The starting design was a 72-residue minibinder, two helices joined by a loop, set against a Clp protease N-terminal domain-containing protein from Candidatus Accumulibacter.

Target sequence: MAKGEADALDVILGVAAEEAVQAGYTQITTAHLLIALSRFSEGQDSNHSVLFDELRGEFAALGINPRSFRRRLRGILGRREVRPGGDRIGRSARCKEVFVAAERAASEARETLTPVWLLRSVFMSLADVAPGAAVEGSEADDIPAEL

Starting binder sequence: SEEERERLERKKRYYEAQLENARTNASVFEESYTGEGNPEAFRGYMEFFDRMAEKYERLIEEVEEELEELEA

The binder's first helix ran from target E139 and D142, past the 126–130 segment, to F69 and R72. Its loop made backbone hydrogen bonds with target A61 and G63, and its second helix laid hydrophobic side chains against target L62, F123, M124 and L126.

None of these binders was made or tested, and all structures and binding effects are predictions. Each variant was built on and compared with the best design so far, called the template. Substitutions always refer to the binder.

## Variant 1: positions 21, 36, 49 and 56

The substitutions were N to D at position 21, E to K at 36, F to L at 49 and Y to W at 56. N21 had hydrogen-bonded to the target backbone at V129 and A130, E36 had grazed target G63, and F49 and, faintly, Y56 had touched target L126. This binder was predicted to engage the target far less tightly than the template, with no reliable placement. Aspartate lacks asparagine's donor group, which may have mattered, but no single cause could be assigned.

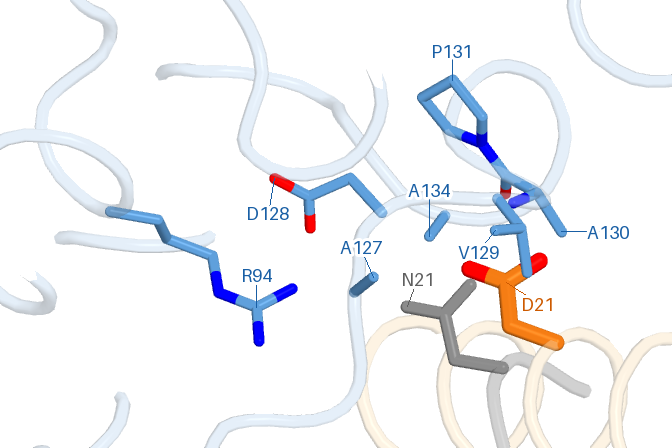
N to D at position 21, laid onto the template's pose near target D128, V129 and A130, with the old side chain gray, the new one orange and target residues blue. Each close-up shows one of several predicted models, with close polar atoms joined by dashes; the text goes by what most predictions agree on, which may be fewer bonds.

## Variant 2: position 32

S to T at position 32 replaced a serine that touched target F69 and shared a backbone hydrogen bond with target N65. Predicted binding improved, and this became the template. T32 lay against both S68 and F69 of the target, its added methyl group probably filling a little space while the hydroxyl was retained.

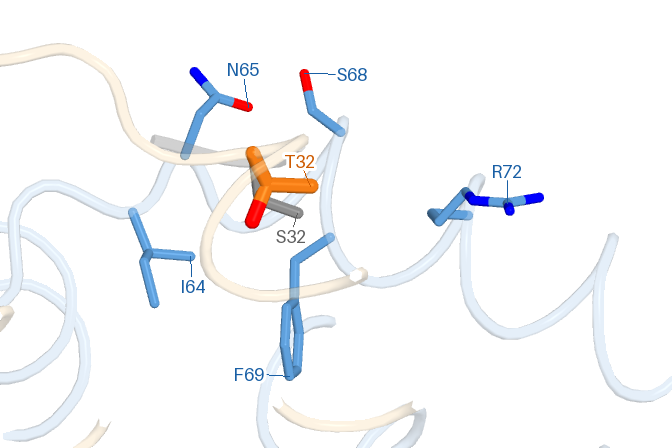
S to T at position 32, with target N65, S68 and F69.

## Variant 3: positions 10, 20, 21 and 22

This variant combined R to T at position 10, E to P at 20, N to D at 21 and A to V at 22. R10 had brushed target D142, E20 and A22 had touched target A130 and L126 respectively, and N21 had hydrogen-bonded along target 128–130. The substitutions sharply reduced predicted binding, leaving no dependable pose. Proline could have disrupted the helix, and aspartate could have been repelled by target D128.

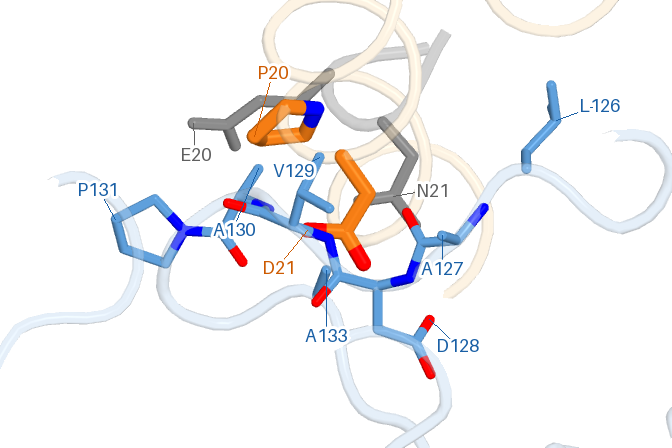
N to D at position 21 and E to P at 20, laid onto the template's pose beside target D128, V129 and A130.

## Variant 4: positions 7 and 32

R to S at position 7, which had no lasting target contact, accompanied T to I at 32, which sat against target S68 and F69. The binder ended up with much worse predicted binding and could not be placed with confidence. Isoleucine's extra bulk and missing hydroxyl were plausible causes, though neither substitution was tried alone.

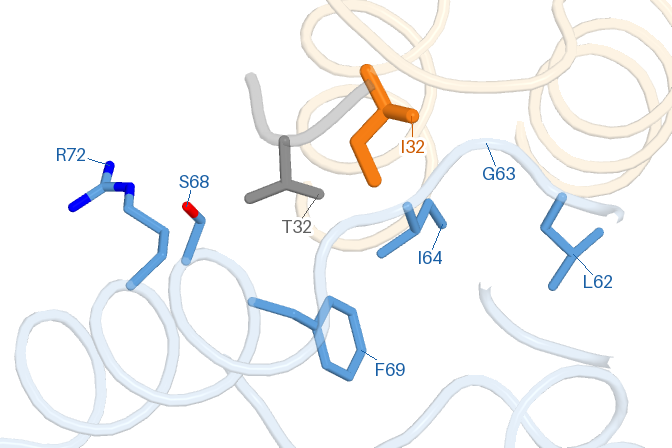
T to I at position 32, laid onto the template's pose near target S68 and F69.

## Variant 5: positions 21, 31, 32 and 45

Here the substitutions were N to A at position 21, E to W at 31, T to Y at 32 and Y to W at 45. On the target, N21 had bonded to residues 128–130, E31 had formed a salt bridge with R72, T32 had touched S68 and F69, and Y45 had covered L62 and F123. Modelled engagement was far weaker than the template's, and no credible pose emerged. Lost polar partners and crowding by larger rings could both have contributed.

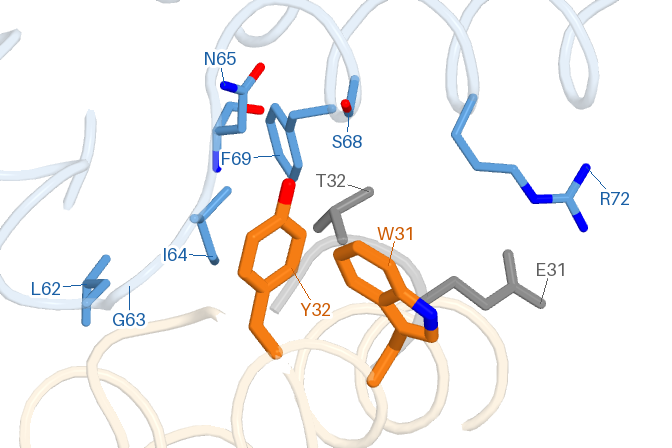
T to Y at position 32 and E to W at 31, laid onto the template's pose by target S68, F69 and R72.

## Variant 6: positions 22 and 48

A to L at position 22 and F to Y at 48 changed residues resting on target L126 and M124, respectively. Predicted binding deteriorated greatly. Both contacts persisted, and Y48 added a hydrogen bond to the target's M124 backbone, but binder M52 lost touch with L126. The larger side chains may have disturbed packing there, and the new bond did not guarantee a gain.

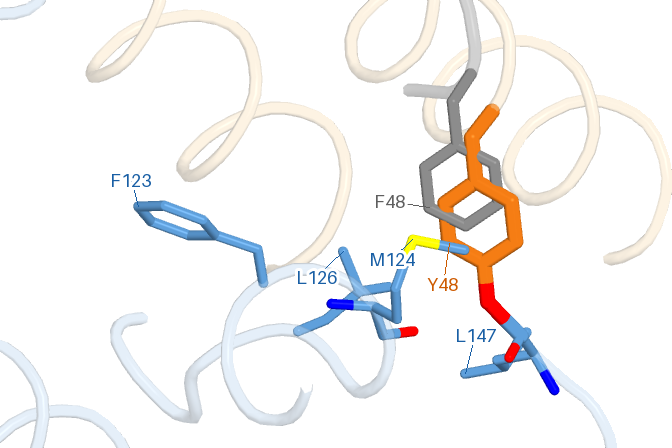
F to Y at position 48, with target F123, M124 and L126.

## Variant 7: position 20

E to V at position 20 replaced a glutamate lying against target A130. The substitution left predicted binding essentially unaltered and was not kept. Valine made the same contact, suggesting that the charge contributed little.

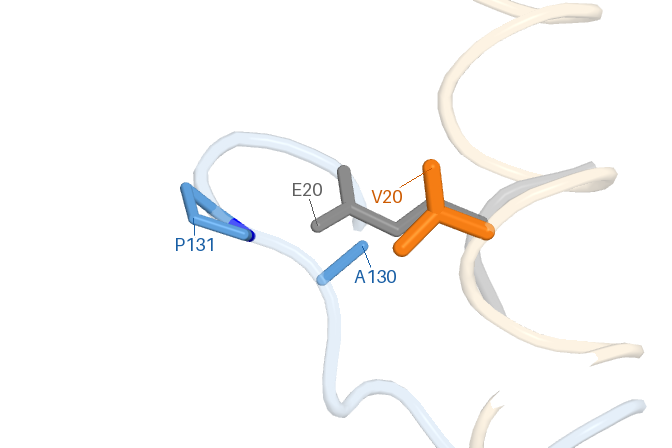
E to V at position 20, with target A130 and P131.

## Variant 8: position 13

R to Q at position 13 removed an arginine that had paired with target E139 in the starting design but had no persistent contact in this template. The binder was expected to bind about as well as before, and the template stayed. Glutamine found no steady partner either, consistent with a peripheral position.

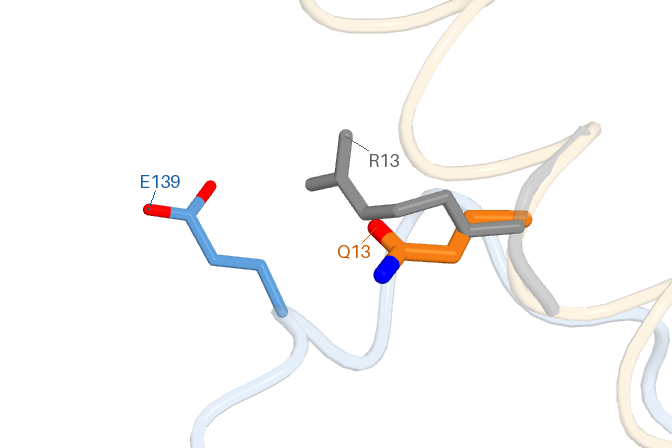
R to Q at position 13, near target E139.

## Variant 9: position 56

Y to L at position 56 replaced a ring that leaned on target L126. The resulting binder was predicted to engage much less tightly than the template, without a trustworthy pose. Hydrophobicity alone seemed insufficient here, as leucine lacks both tyrosine's reach and its hydroxyl.

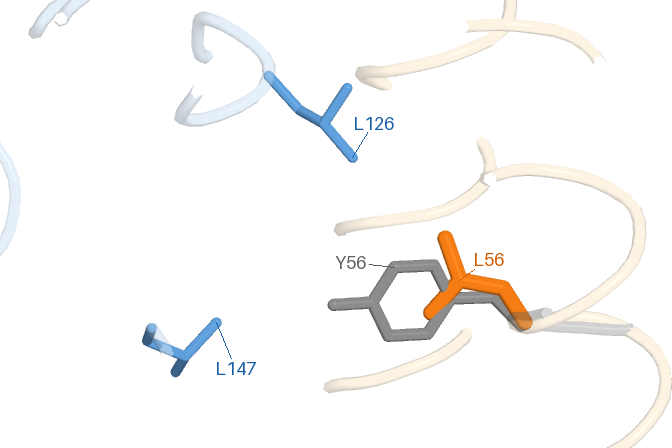
Y to L at position 56, laid onto the template's pose near target L126 and L147.

## Variant 10: positions 7, 25, 38 and 44

The substitutions were R to F at position 7, N to L at 25, N to I at 38 and G to A at 44. R7 and G44 had no regular target contact, while N25 and N38 hydrogen-bonded to the target backbone at A127 and A61, respectively. Computed binding improved, and all four were carried forward.

L25 settled against target L126 and V129, I38 kept the backbone bond while adding packing against A61, and F7 skimmed target D142. Binder Q18 also gained contact with L126. A44 stayed clear of the target but may have steadied its helix. Better hydrophobic coverage was a likely explanation, although the credit belonged to the set.

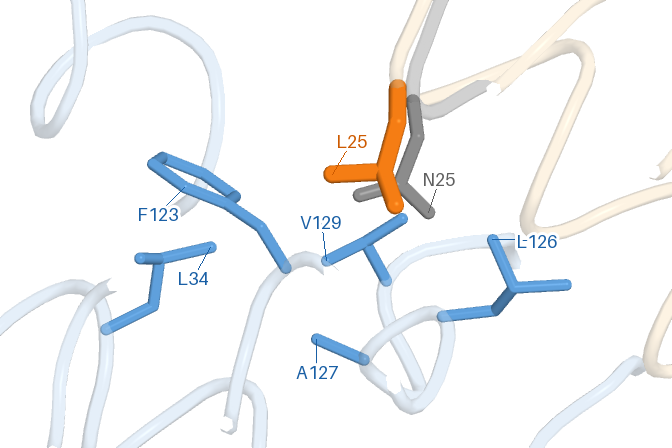
N to L at position 25, with target F123, L126, A127 and V129.

## Variant 11: position 41

A to L at position 41 enlarged a residue that only just reached target A61 and L62. The substitution made no clear difference to predicted binding and was not adopted. Leucine met both residues more fully, but that was apparently too little on its own.

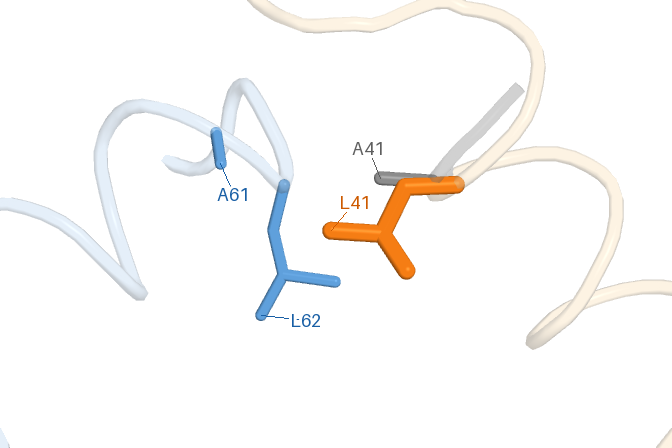
A to L at position 41, with target A61 and L62.

## Variant 12: position 31

E to Q at position 31 neutralized the glutamate that lay along target R72 and formed a salt bridge with it. The binder ended up far worse in predicted binding, with no convincing placement. Since glutamine is nearly the same size, the negative charge was probably what mattered.

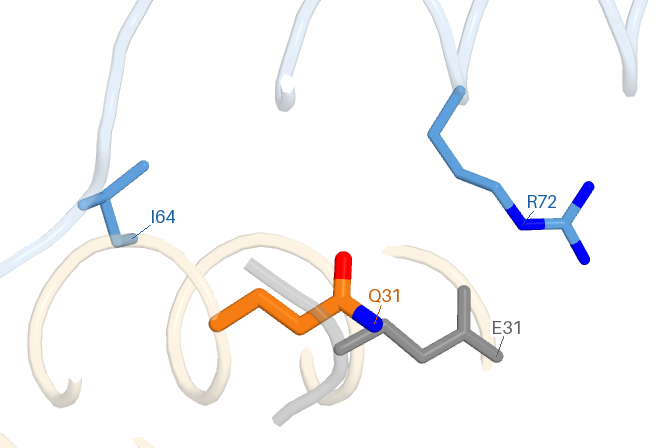
E to Q at position 31, laid onto the template's pose near target I64 and R72.

## Variant 13: position 49

F to V at position 49 shrank a side chain that rested on target L126. This binder was predicted to hold the target far less tightly than the template did. The pose shifted, V49 touched target F123 instead, and binder Q18 also lost L126. The large ring likely helped seat the binder around that leucine.

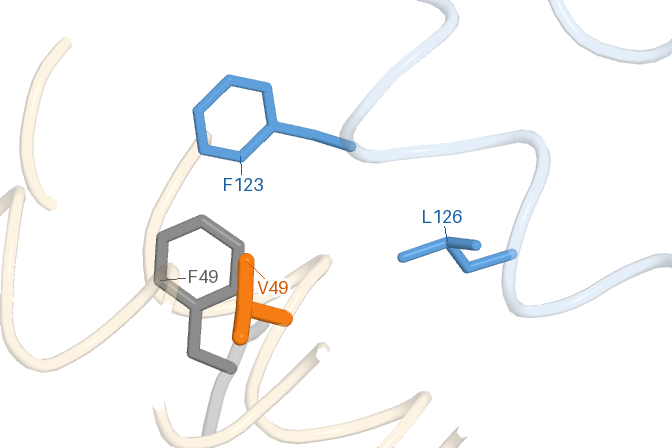
F to V at position 49, with target F123 and L126.

## Variant 14: positions 10, 21, 52 and 55

This variant carried R to K at position 10, N to L at 21, M to H at 52 and K to N at 55. On the target, R10 had paired with D142, N21 had hydrogen-bonded along residues 126–130, M52 had touched L126 and K55 had touched E146. Predicted binding deteriorated severely.

L21 lay against target L126 and L147 without the hydrogen bonds, H52 met L126 and A127, K10 only grazed target E139, and N55 had no steady contact. Losing the polar links probably cost more than the new packing returned.

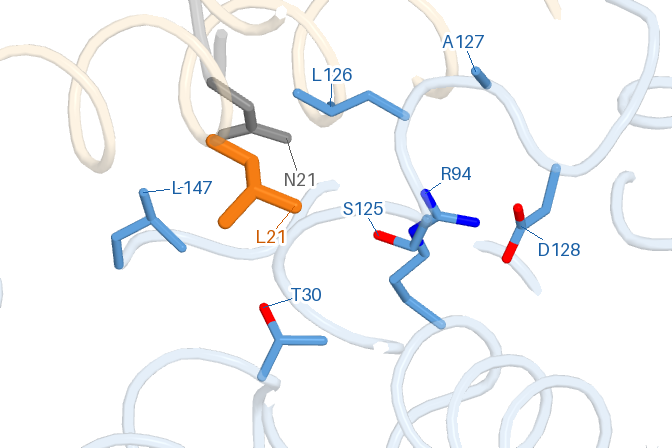
N to L at position 21, with target L126, A127, D128 and L147.

## Variant 15: position 48

F to L at position 48 removed the ring lying on target M124. The substitution reduced predicted binding. Leucine still reached M124, but binder Q18 lost its contact with target L126, suggesting that the broader ring supported the neighboring packing.

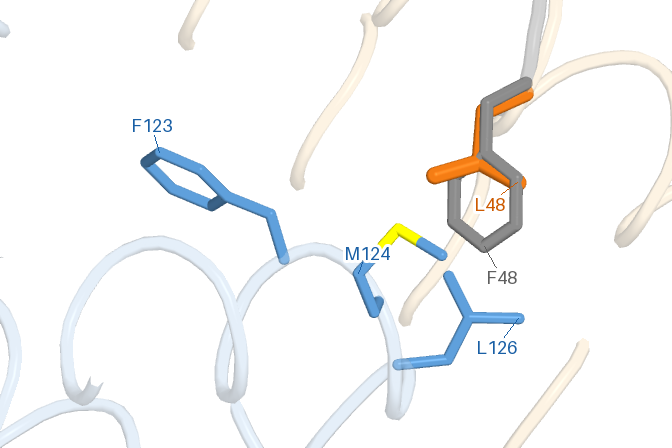
F to L at position 48, with target F123, M124 and L126.

## Variant 16: position 28

V to Y at position 28 enlarged a residue nestled against target F69 and R72. The binder was expected to bind far worse, and its position on the target became uncertain. Tyrosine was probably too large for this spot against the target helix.

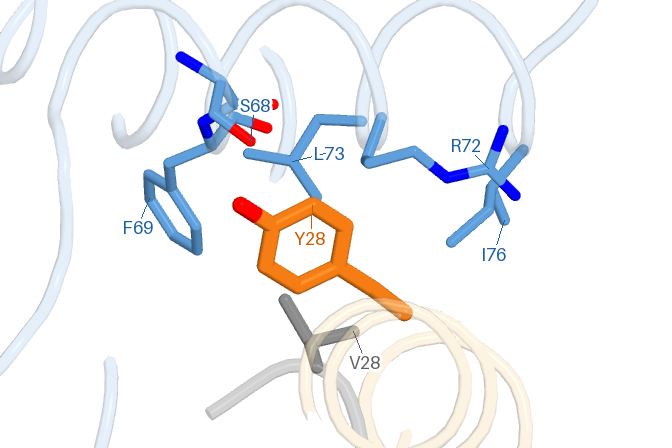
V to Y at position 28, laid onto the template's pose by target F69, R72 and L73.

## Variant 17: positions 41 and 60

A to L at position 41, where alanine lightly touched target A61 and L62, was paired with I to V at 60, which had no stable target contact. This binder was predicted to engage more tightly than the template, and replaced it.

L41 pressed against A61 and L62, while V60 remained off the interface. The pose shifted: binder Y14 and Q18 gained hydrogen bonds to the target's D128 backbone, and the salt bridges from R10 and R13 disappeared. Since L41 alone had been neutral, V60 or the combination presumably mattered, but the contacts did not reveal how.

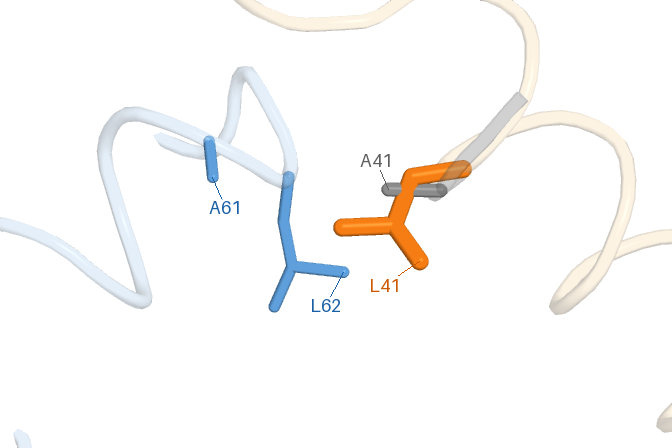
A to L at position 41, with target A61 and L62.

## Variant 18: positions 18 and 29

Q to Y at position 18 came with F to L at 29. Q18 had hydrogen-bonded to target R94 and the backbone of S125 and D128, and F29 had contacted target L62, I64, F69 and F123. Modelled binding deteriorated markedly, so neither was kept. Y18 retained the R94 bond but not the backbone bonds, and L29 reached only I64 and F123. Either loss could have been responsible.

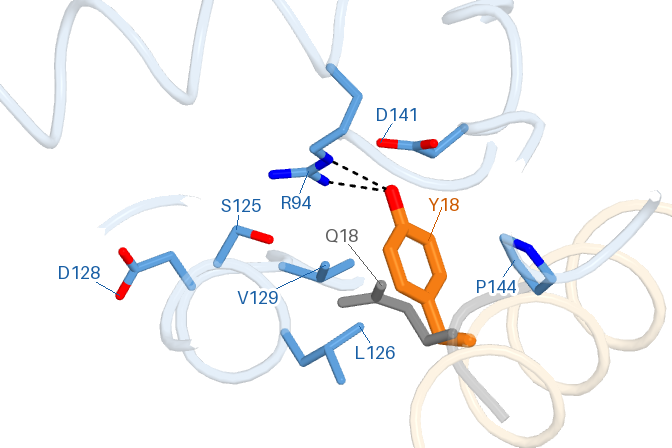
Q to Y at position 18, with target R94, S125, L126 and D128.

## Variant 19: position 56

Y to F at position 56 removed a hydroxyl that, in this template, bonded to the target's L126 backbone. The substitution lowered predicted binding and was dropped. F56 lay against target L147, the pose shifted, and binder Y14 and Q18 lost their bonds to D128. Along with the earlier leucine result, this suggested a need for tyrosine's full length and polar tip.

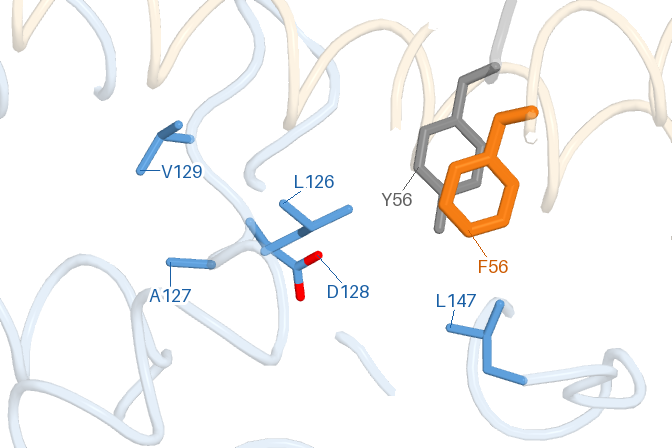
Y to F at position 56, with target L126, D128 and L147.

## What this target wants

The best design was variant 17, with a confidently modelled interface and far better predicted binding than the start. It carried F7, L25, T32, I38, L41, A44 and V60.

Final binder sequence: SEEEREFLERKKRYYEAQLENARTLASVFEETYTGEGIPELFRAYMEFFDRMAEKYERLVEEVEEELEELEA

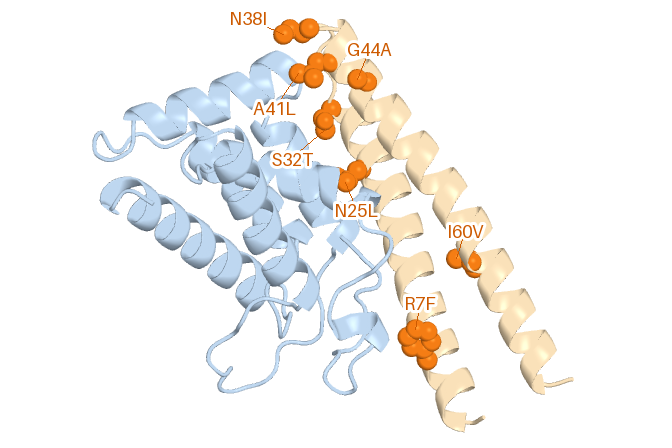
The final complex, with the target pale blue, the binder pale orange and side chains that differ from the start as orange spheres.

The predictions favored a hydrophobic center over target F123, M124 and L126, with phenylalanines at binder positions 48 and 49, accompanied by L25, Y45 and M52. Binder F29 extended this surface to target I64 and F69. Against the target helix bearing F69 and R72, they favored compact side chains, valine at 28 and threonine at 32, and a negative charge at 31.

Around that center, the best model used hydrogen bonds to the target backbone from binder Y14, Q18, N21 and Y56 and from the loop at 34 and 38. Every variant that replaced N21 fared much worse in the predictions, though always with other substitutions present. Positions 13 and 20 tolerated the changes tried.

The predictions argued against shrinking the rings at 48 and 49, placing a bulky ring at 28, neutralizing E31 or removing the hydroxyl of Y56.